# Shaping a minibinder against ribonuclease VapC

The binder covers a patch of the bacterial ribonuclease VapC where strands present isoleucine and tyrosine side chains, bordered by loops and helices carrying several acidic residues. It is a 64-residue minibinder that meets this surface with its first and third helices. All structures and binding effects described here are inferred by computation, not observed in experiments.

Target sequence: MADVDAAVADTHALMYHASGSPRLGKRAAAHFARCEAREAILYVPVAVIWEVGLLARGARVNLRRPPREFFADLFTNPAYQEYVLTAEQVFDADELRFTRDPFDALIVAAARELGLPLLTRDSDIAGSGAVRTIW

Starting binder sequence: QILLSPRALRAMEVHERAFRRLFGGDPAAVRELERVVRALSRDPDATPEDVAEAFDRLRRRVRS

Folding the sequences together gives this model.
Amino acid sequence: MADVDAAVADTHALMYHASGSPRLGKRAAAHFARCEAREAILYVPVAVIWEVGLLARGARVNLRRPPREFFADLFTNPAYQEYVLTAEQVFDADELRFTRDPFDALIVAAARELGLPLLTRDSDIAGSGAVRTIW
Amino acid sequence: QILLSPRALRAMEVHERAFRRLFGGDPAAVRELERVVRALSRDPDATPEDVAEAFDRLRRRVRS
């Protein structure tokens, strides 16, 4: 497949990138590198912002600053675009049956609404066929 | 005259906003964007995926 210049982030992809983790997949890492060079776009759904905040509060990730400041800093680069949460996404997410995780469902709904692939290693999402995935 | 479905129109508006934030300082890029937006606006059958692919091609042309 040709390189994709726009994609949607799942929560783990963003956290692996932020921490410099070698667990970030090679194609996902390449997309982030292009975003850092302002040569690609990554949409960050509000559901991802919410889940990151929950993980930080539960000490599952270390942002080294409040979530509000972390995302304010991230979004200074126009390659990263906050993507709003809408009721229509919620209704679309409710129809997805491959998962009971509301964050996964909302993130997939956002990617489907934009017609874009999702940066994720989640095999349930990838196996569902609900959205194209990149890792 | 906009013939796009509501879903495809929303997708196009989001993609256009993102493109302008990244490439809007380049007048040639903006002219190409306007051509793509005009063509998509006249396509009642375009899906969100079709819109995304059109923007993918646009971004490649602008970068090369």

Each design is compared with the reference, meaning the best binder so far, initially the starting sequence. Substitutions are always in the binder and are carried forward only when a design becomes the reference.

## 1. H15K and A18T

In helix 1, binder His15 hydrogen-bonds to target Tyr43 and the Leu114 backbone and touches Leu116. Binder Ala18 rests on target Ile41, Tyr43 and Gln81. Do H15K and A18T damage the interface?

Result: Yes, predicted binding suffers greatly, and no reliable bound arrangement emerges. Losing the histidine's hydrogen bonds is a plausible cause, though either substitution could contribute.

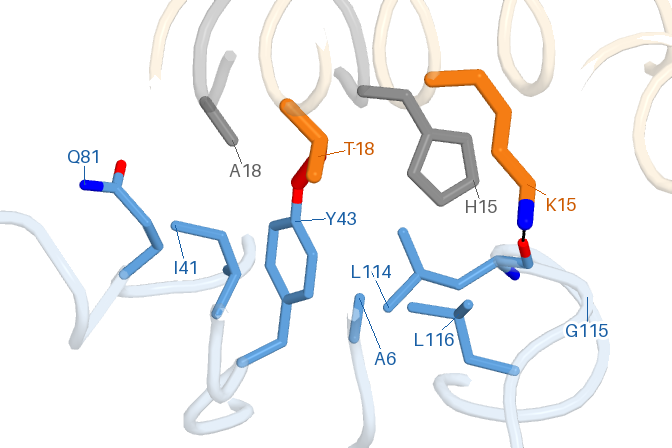
H15K and A18T near target Ile41, Tyr43 and Leu114, with old side chains gray, new ones orange and target residues blue. Each close-up shows one of several predicted models, with close polar atoms joined by dashes; the text follows the consensus of the predictions, so the two can differ.

## 2. H15M

Binder His15 links target Tyr43 with Leu114 and Leu116. How does H15M alone affect affinity?

Result: Predicted affinity falls sharply, and the binder cannot be placed with confidence. Methionine is hydrophobic but lacks the ring's hydrogen-bonding nitrogens, suggesting that greasy bulk is not enough here.

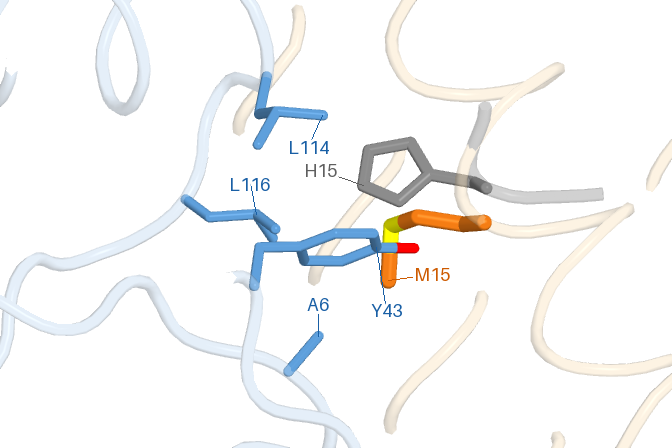
H15M beside target Tyr43, Leu114 and Leu116.

## 3. R21T and P48W

Binder Arg21, in helix 1, lies against target Gln81 and hydrogen-bonds to it. Binder Pro48, in helix 3, grazes the target from Arg112 to Gly115. Would dropping R21T with P48W mean missing a better binder?

Result: No, computed binding declines steeply, leaving no dependable complex. Threonine may be too short to reach Gln81, or tryptophan too bulky for its site.

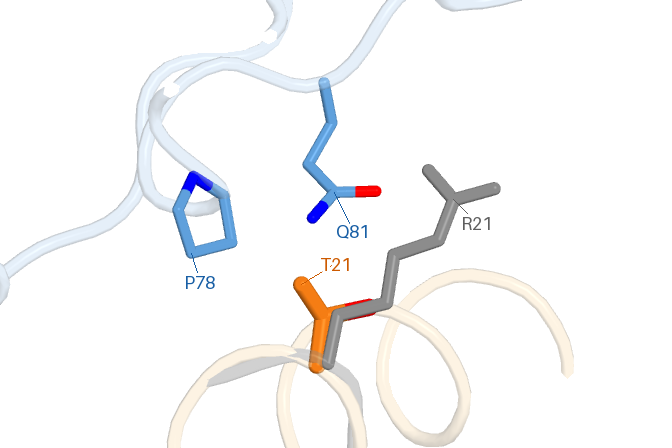
R21T near target Pro78 and Gln81, with the variant laid onto the reference's pose.

## 4. R10M

Binder Arg10, in helix 1, forms a salt bridge with target Glu113. Does R10M improve recognition of the target?

Result: No, modelled recognition worsens. Methionine still touches Glu113 but cannot pair with its charge, so the salt bridge appears useful.

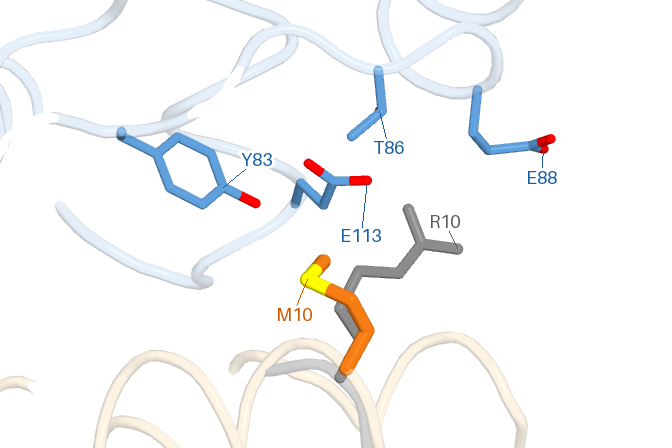
R10M near target Tyr83, Glu88 and Glu113.

## 5. D45S and E49A

Binder Asp45 sits in a loop without lasting target contact, while Glu49 in helix 3 leans on target Gly115. Do D45S and E49A harm the interface?

Result: No, binding is predicted to hold. Ser45 stays free, Ala49 only brushes Gly115, and binder Ala18 loses contact with target Ile41. Neither acidic side chain seems essential.

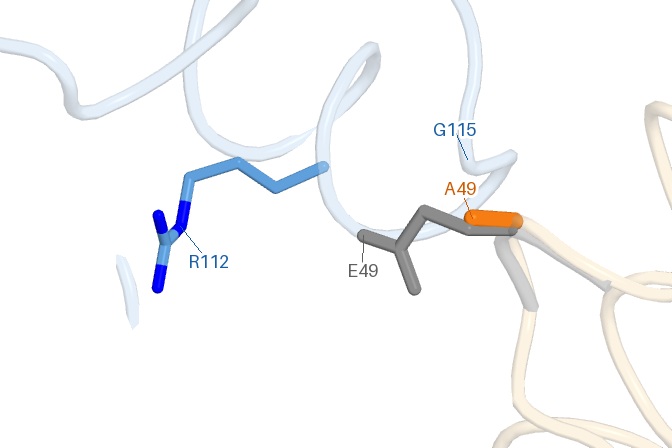
E49A near target Arg112 and Gly115.

## 6. L22V

Binder Leu22, in helix 1, nestles against target Arg38, Ile41 and Pro78. What does L22V do to affinity?

Result: There is no discernible effect on computed affinity. Valine gives up Arg38 but keeps Ile41 and Pro78, which may be the more valuable partners for a nonpolar side chain.

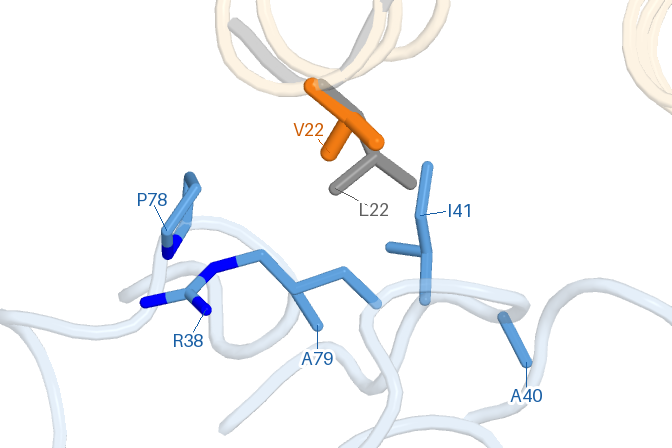
L22V among target Arg38, Ile41 and Pro78.

## 7. L22I and A52M

Binder Leu22 touches target Arg38, Ile41 and Pro78, and binder Ala52 in helix 3 lies against target Gly115 and Leu116. Would skipping L22I with A52M forfeit a better binder?

Result: No, predicted binding is far poorer, with no convincing placement. Since valine is tolerated at position 22, methionine crowding the target loop is the likelier cause, although A52M is not tested alone.

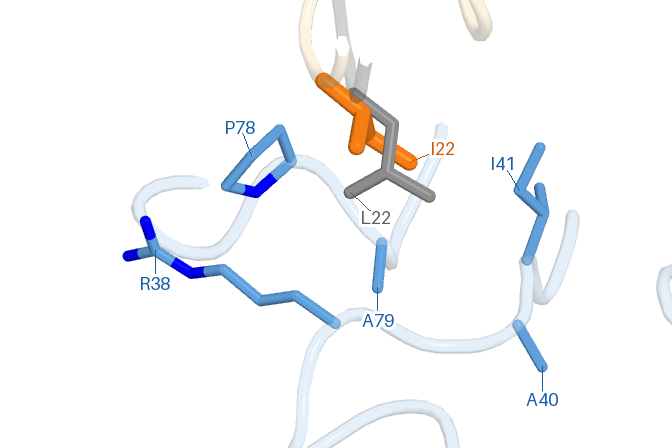
L22I beside target Arg38, Ile41 and Pro78.

## 8. R7Y and A18W

Binder Arg7, in helix 1, forms salt bridges with target Glu88 and Asp92. Binder Ala18 faces target Ile41, Tyr43 and Gln81. Do R7Y and A18W enhance recognition?

Result: No, recognition is predicted to worsen greatly, and the binding geometry becomes uncertain. Tyrosine removes a complementary charge and tryptophan may not fit against the strands; either could be responsible.

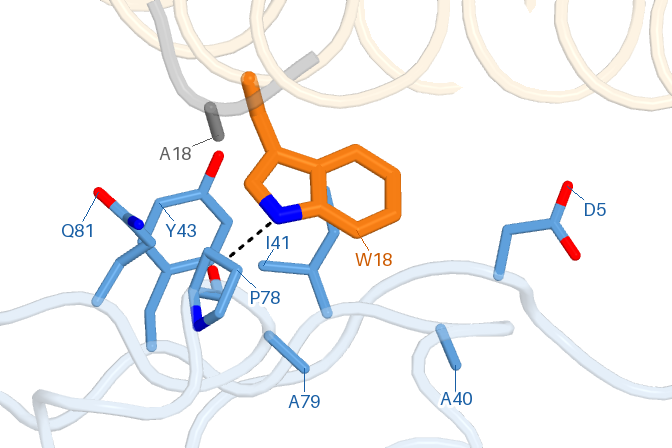
A18W near target Ile41, Tyr43 and Gln81.

## 9. R59Q

Binder Arg59, in helix 3, rests against Asp5 in a target loop without forming a salt bridge. Does R59Q damage the interface?

Result: No, it is predicted to benefit binding, and this design becomes the reference. Gln59 keeps the contact and adds a hydrogen bond to the Asp5 backbone, which may explain the gain. Elsewhere, binder Leu22 reaches target Ala79, while binder His15 loses its bond to target Tyr43.

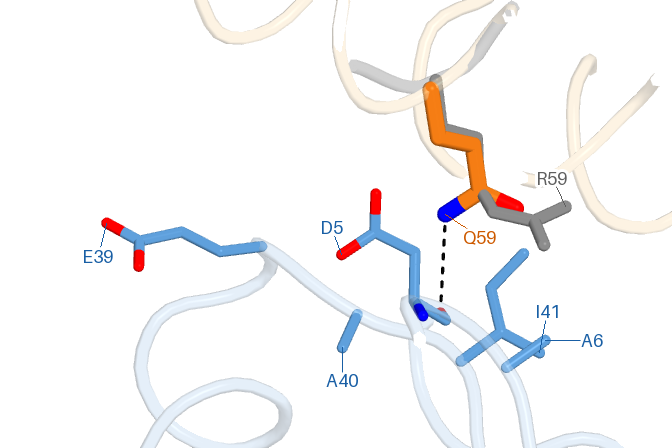
R59Q near target Asp5, Glu39 and Ile41.

## 10. H15I and R17K

Binder His15 now bonds to the target's Leu114 backbone and touches Leu116, while binder Arg17 skims target Glu82. How do H15I and R17K affect affinity?

Result: Expected affinity drops steeply, without a trustworthy bound structure. Lysine preserves the charge at a marginal contact, so the loss of histidine is again the likelier explanation.

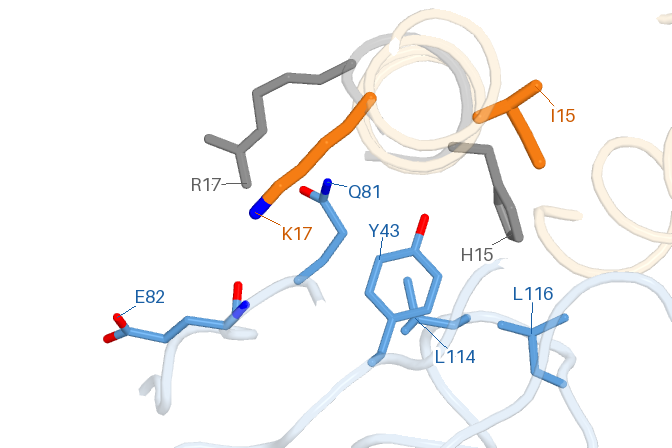
H15I and R17K near target Tyr43, Glu82 and Leu114, with the variant laid onto the reference's pose.

## 11. L3N

Binder Leu3 lies in a loop and makes no persistent target contact. Would leaving out L3N mean missing a better binder?

Result: No, it is predicted to bind about the same. Asparagine also finds no steady partner, which probably explains why the added polarity matters little.

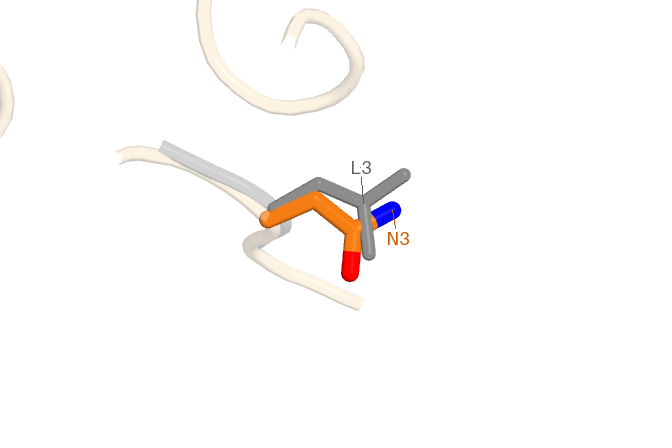
L3N, with no target residue close enough to be drawn.

## 12. V14F and Q59V

In helix 1, binder Val14 contacts target Tyr43, Tyr83 and Leu114, and its backbone hydrogen-bonds to Tyr43. Binder Gln59 bonds to the target's Asp5 backbone. Do V14F and Q59V improve recognition?

Result: No, computed recognition is much worse. Phe14 keeps the backbone bond but trades packing against Tyr43 for target Val84. Val59 touches Asp5 without a hydrogen bond. Both the larger ring and the missing bond may hurt, despite new contacts to Asp5 from binder Asp56 and Arg60.

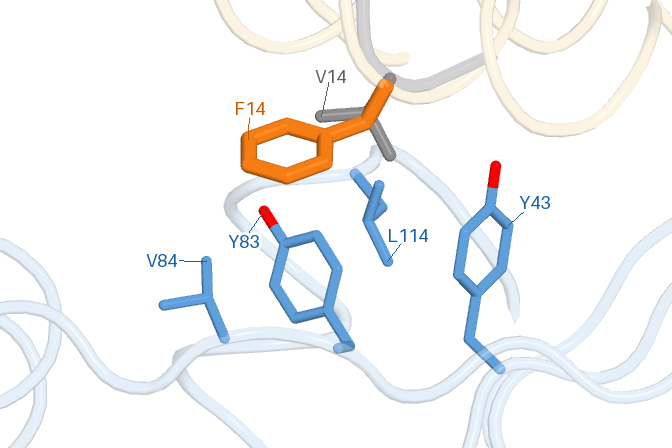
V14F among target Tyr43, Tyr83, Val84 and Leu114.

## 13. A18T and Q59F

Binder Ala18 sits on target Ile41, Tyr43 and Gln81, while binder Gln59 holds the backbone of target Asp5. Do A18T and Q59F weaken the interface?

Result: No, modelled binding holds about level. Thr18 keeps alanine's contacts and hydrogen-bonds to Tyr43. Phe59 loses the backbone bond but lies against Asp5 and Ile41, and binder Leu22 lets go of target Arg38 and Ala79. Gains and losses may cancel. Tolerance of threonine here also points to H15K as the main problem in design 1.

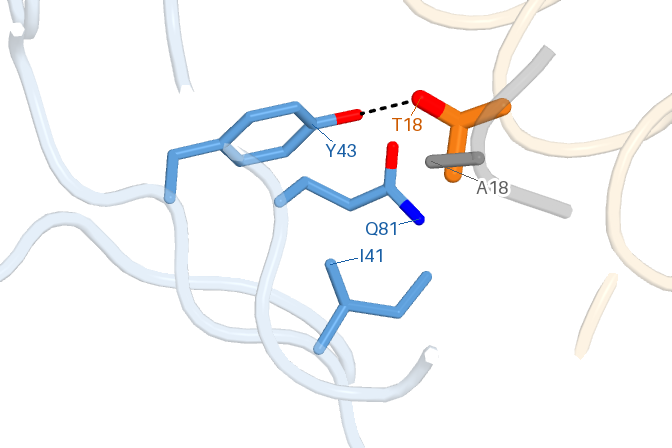
A18T beside target Ile41, Tyr43 and Gln81.

## 14. A18W and L22Y

Binder Ala18 meets target Ile41, Tyr43 and Gln81. One helical turn along, binder Leu22 meets target Arg38, Ile41, Pro78 and Ala79. What is the effect of A18W with L22Y on affinity?

Result: Predicted affinity decreases greatly, and no credible docking remains. Two large rings probably overfill this stretch. Both designs containing Trp18 fare badly, though neither isolates it.

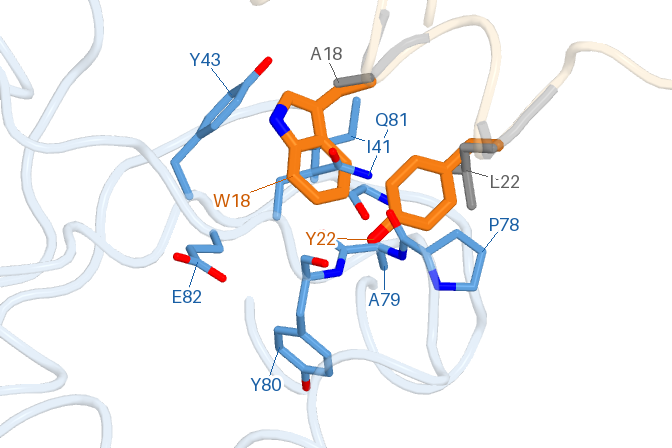
A18W and L22Y near target Ile41, Tyr43, Pro78 and Gln81, with the variant laid onto the reference's pose.

## 15. F23I and D56R

Binder Phe23, in helix 1, only just reaches target Arg38. Binder Asp56, in helix 3, hydrogen-bonds to the backbone of target Asp5, close to that residue's own negative charge. Would discarding F23I with D56R cost a better binder?

Result: No, computed binding declines sharply. Ile23 has no stable contact, and Arg56 touches Asp5 without a salt bridge, although binder Arg60 gains one. Binder Gln59 switches its bond to the target's Glu39 backbone, and packing against target Pro78 and Gly115 is reduced. Arginine's length may disturb the fit, but F23I could also contribute.

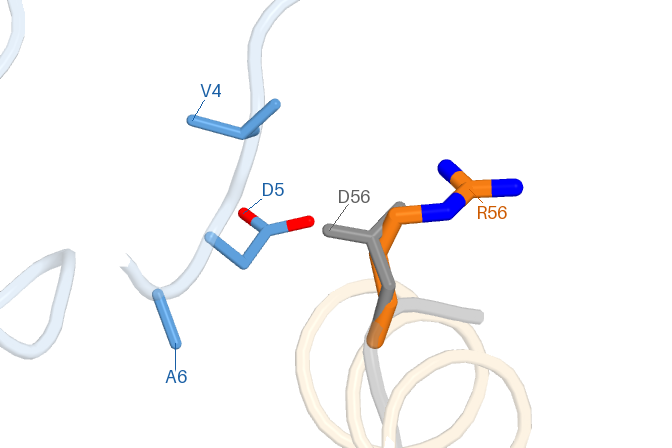
D56R beside target Val4, Asp5 and Ala6.

## 16. L22F

Binder Leu22 fits among target Arg38, Ile41, Pro78 and Ala79. Does L22F confer better recognition?

Result: No, predicted recognition deteriorates greatly. Both Phe22 and binder Ala18 lose Ile41, and binder Arg21 exchanges its hydrogen bond to target Gln81 for one to the Phe75 backbone. The ring seems to unsettle helix 1 on the strands, where smaller valine is accommodated.

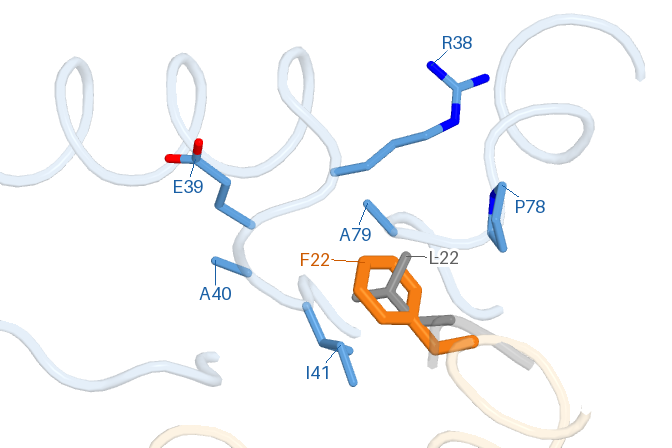
L22F near target Arg38, Ile41, Pro78 and Ala79.

## 17. V14A and R63L

Binder Val14 lies against target Tyr43, Tyr83 and Leu114. In helix 3, binder Arg63 forms a salt bridge with target Asp5 and touches Glu39, but sits near the target's like-charged Arg34. Do V14A and R63L damage the interface?

Result: No, binding is expected to benefit, and this design becomes the reference, retaining R59Q. Ala14 keeps Tyr83 and the backbone bond to Tyr43. Binder Ala11 now reaches Leu114, and binder His15 both touches and hydrogen-bonds to Tyr43, suggesting that alanine lets helix 1 settle more snugly. Leu63 keeps Glu39 while shedding both the salt bridge and the possible repulsion. Either substitution could supply the gain.

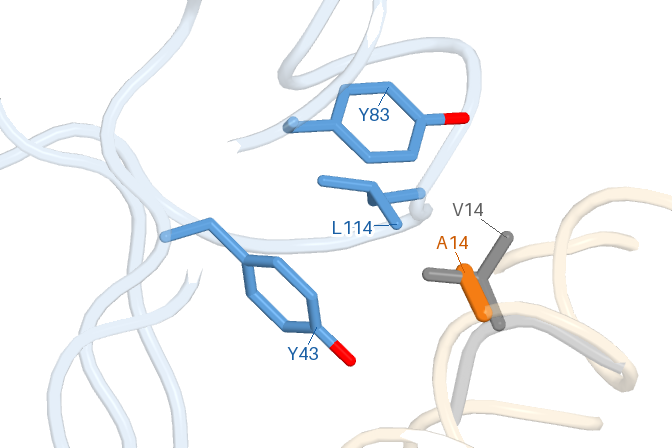
V14A beside target Tyr43, Tyr83 and Leu114.

## 18. D26N and D56S

Binder Asp26 is a loop residue with no regular target partner. Binder Asp56 touches target Asp5 and bonds to its backbone, bringing like charges together. How do D26N and D56S change affinity?

Result: Predicted affinity increases, and both substitutions join the reference. Ser56 touches and hydrogen-bonds to Asp5, while Asn26 remains unengaged. Relief of local repulsion is the likely reason, though D26N might help by reducing the binder's negative charge.

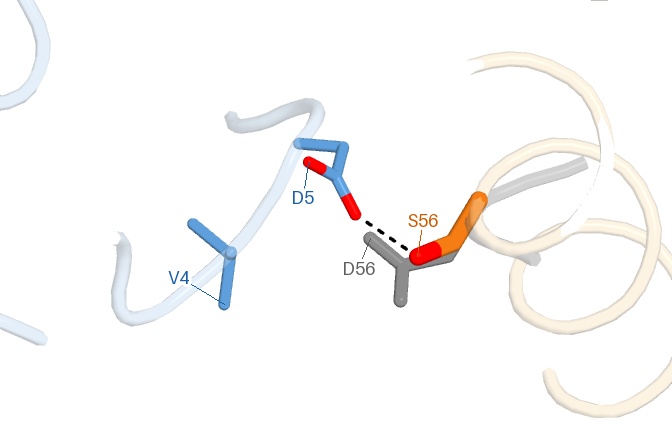
D56S beside target Val4 and Asp5.

## 19. A14V and Q59R

Binder Ala14 touches target Tyr83 and bonds through its backbone to Tyr43, while binder Gln59 bonds to the target's Asp5 backbone. Would omitting A14V with Q59R, which restore the starting residues, mean missing a better binder?

Result: No, modelled binding declines. Val14 regains packing against target Tyr43 and Leu114, and salt bridges form from binder Arg59 to target Asp5 and from binder Arg7 to target Glu88. However, binder His15, Leu22 and Ser56 lose packing against target Tyr43, Ala79 and Asp5, respectively. The added salt bridges apparently do not repay the altered fit.

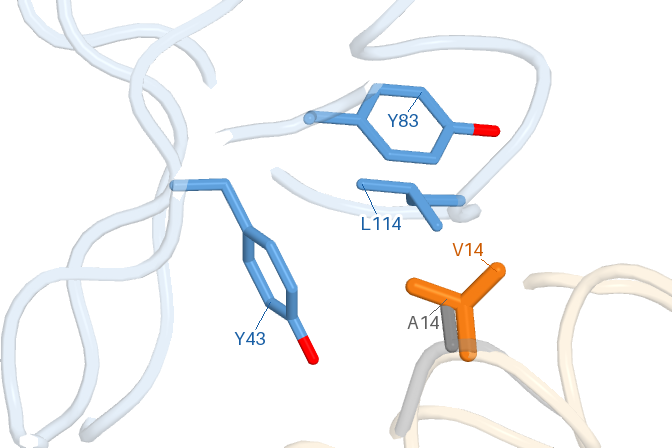
A14V beside target Tyr43, Tyr83 and Leu114.

## The best design

Design 18 is the best overall, carrying V14A, D26N, D56S, R59Q and R63L. It is predicted to bind far better than the starting binder, and its interface is modelled with confidence.

Final binder sequence: QILLSPRALRAMEAHERAFRRLFGGNPAAVRELERVVRALSRDPDATPEDVAEAFSRLQRRVLS

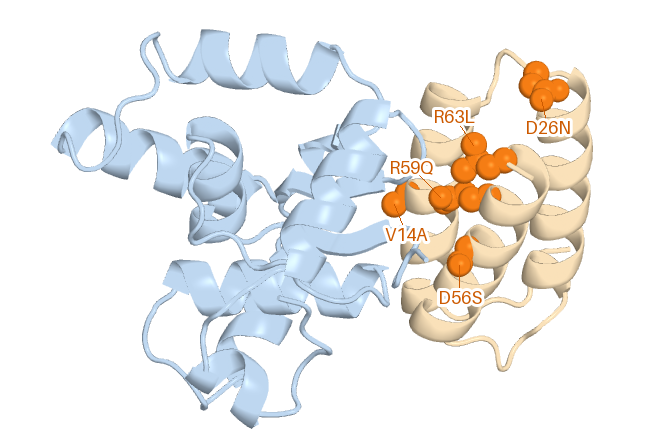
The whole final complex, with the target pale blue, the binder pale orange and side chains that differ from the start as orange spheres.

## What this target wants from a binder

The predictions favor a first helix seated closely on target Ile41, Tyr43 and Leu114. Binder His15 appears central, combining ring packing with hydrogen bonds, and every design replacing it fares far worse. Its neighbors are best kept small: alanine at 14, and alanine or possibly threonine at 18. Position 22 suits leucine or valine. At the edges, binder Arg10 usefully pairs with target Glu113. Binder Arg7 and Arg21 also seem worth keeping for target Asp92 and Gln81, though neither is tested alone.

On helix 3, the predictions favor neutral hydrogen-bonding side chains facing target Asp5, namely serine at 56 and glutamine at 59, along with alanine at 52 and leucine at 63. Of these, only glutamine's benefit is isolated.

They disfavor phenylalanine at binder position 22 and, on the weaker evidence of paired substitutions, large rings at 14 and 18, methionine at 52 and arginine at 56. On this surface, a close fit and well-placed hydrogen bonds appear to count for more than added bulk or extra charge.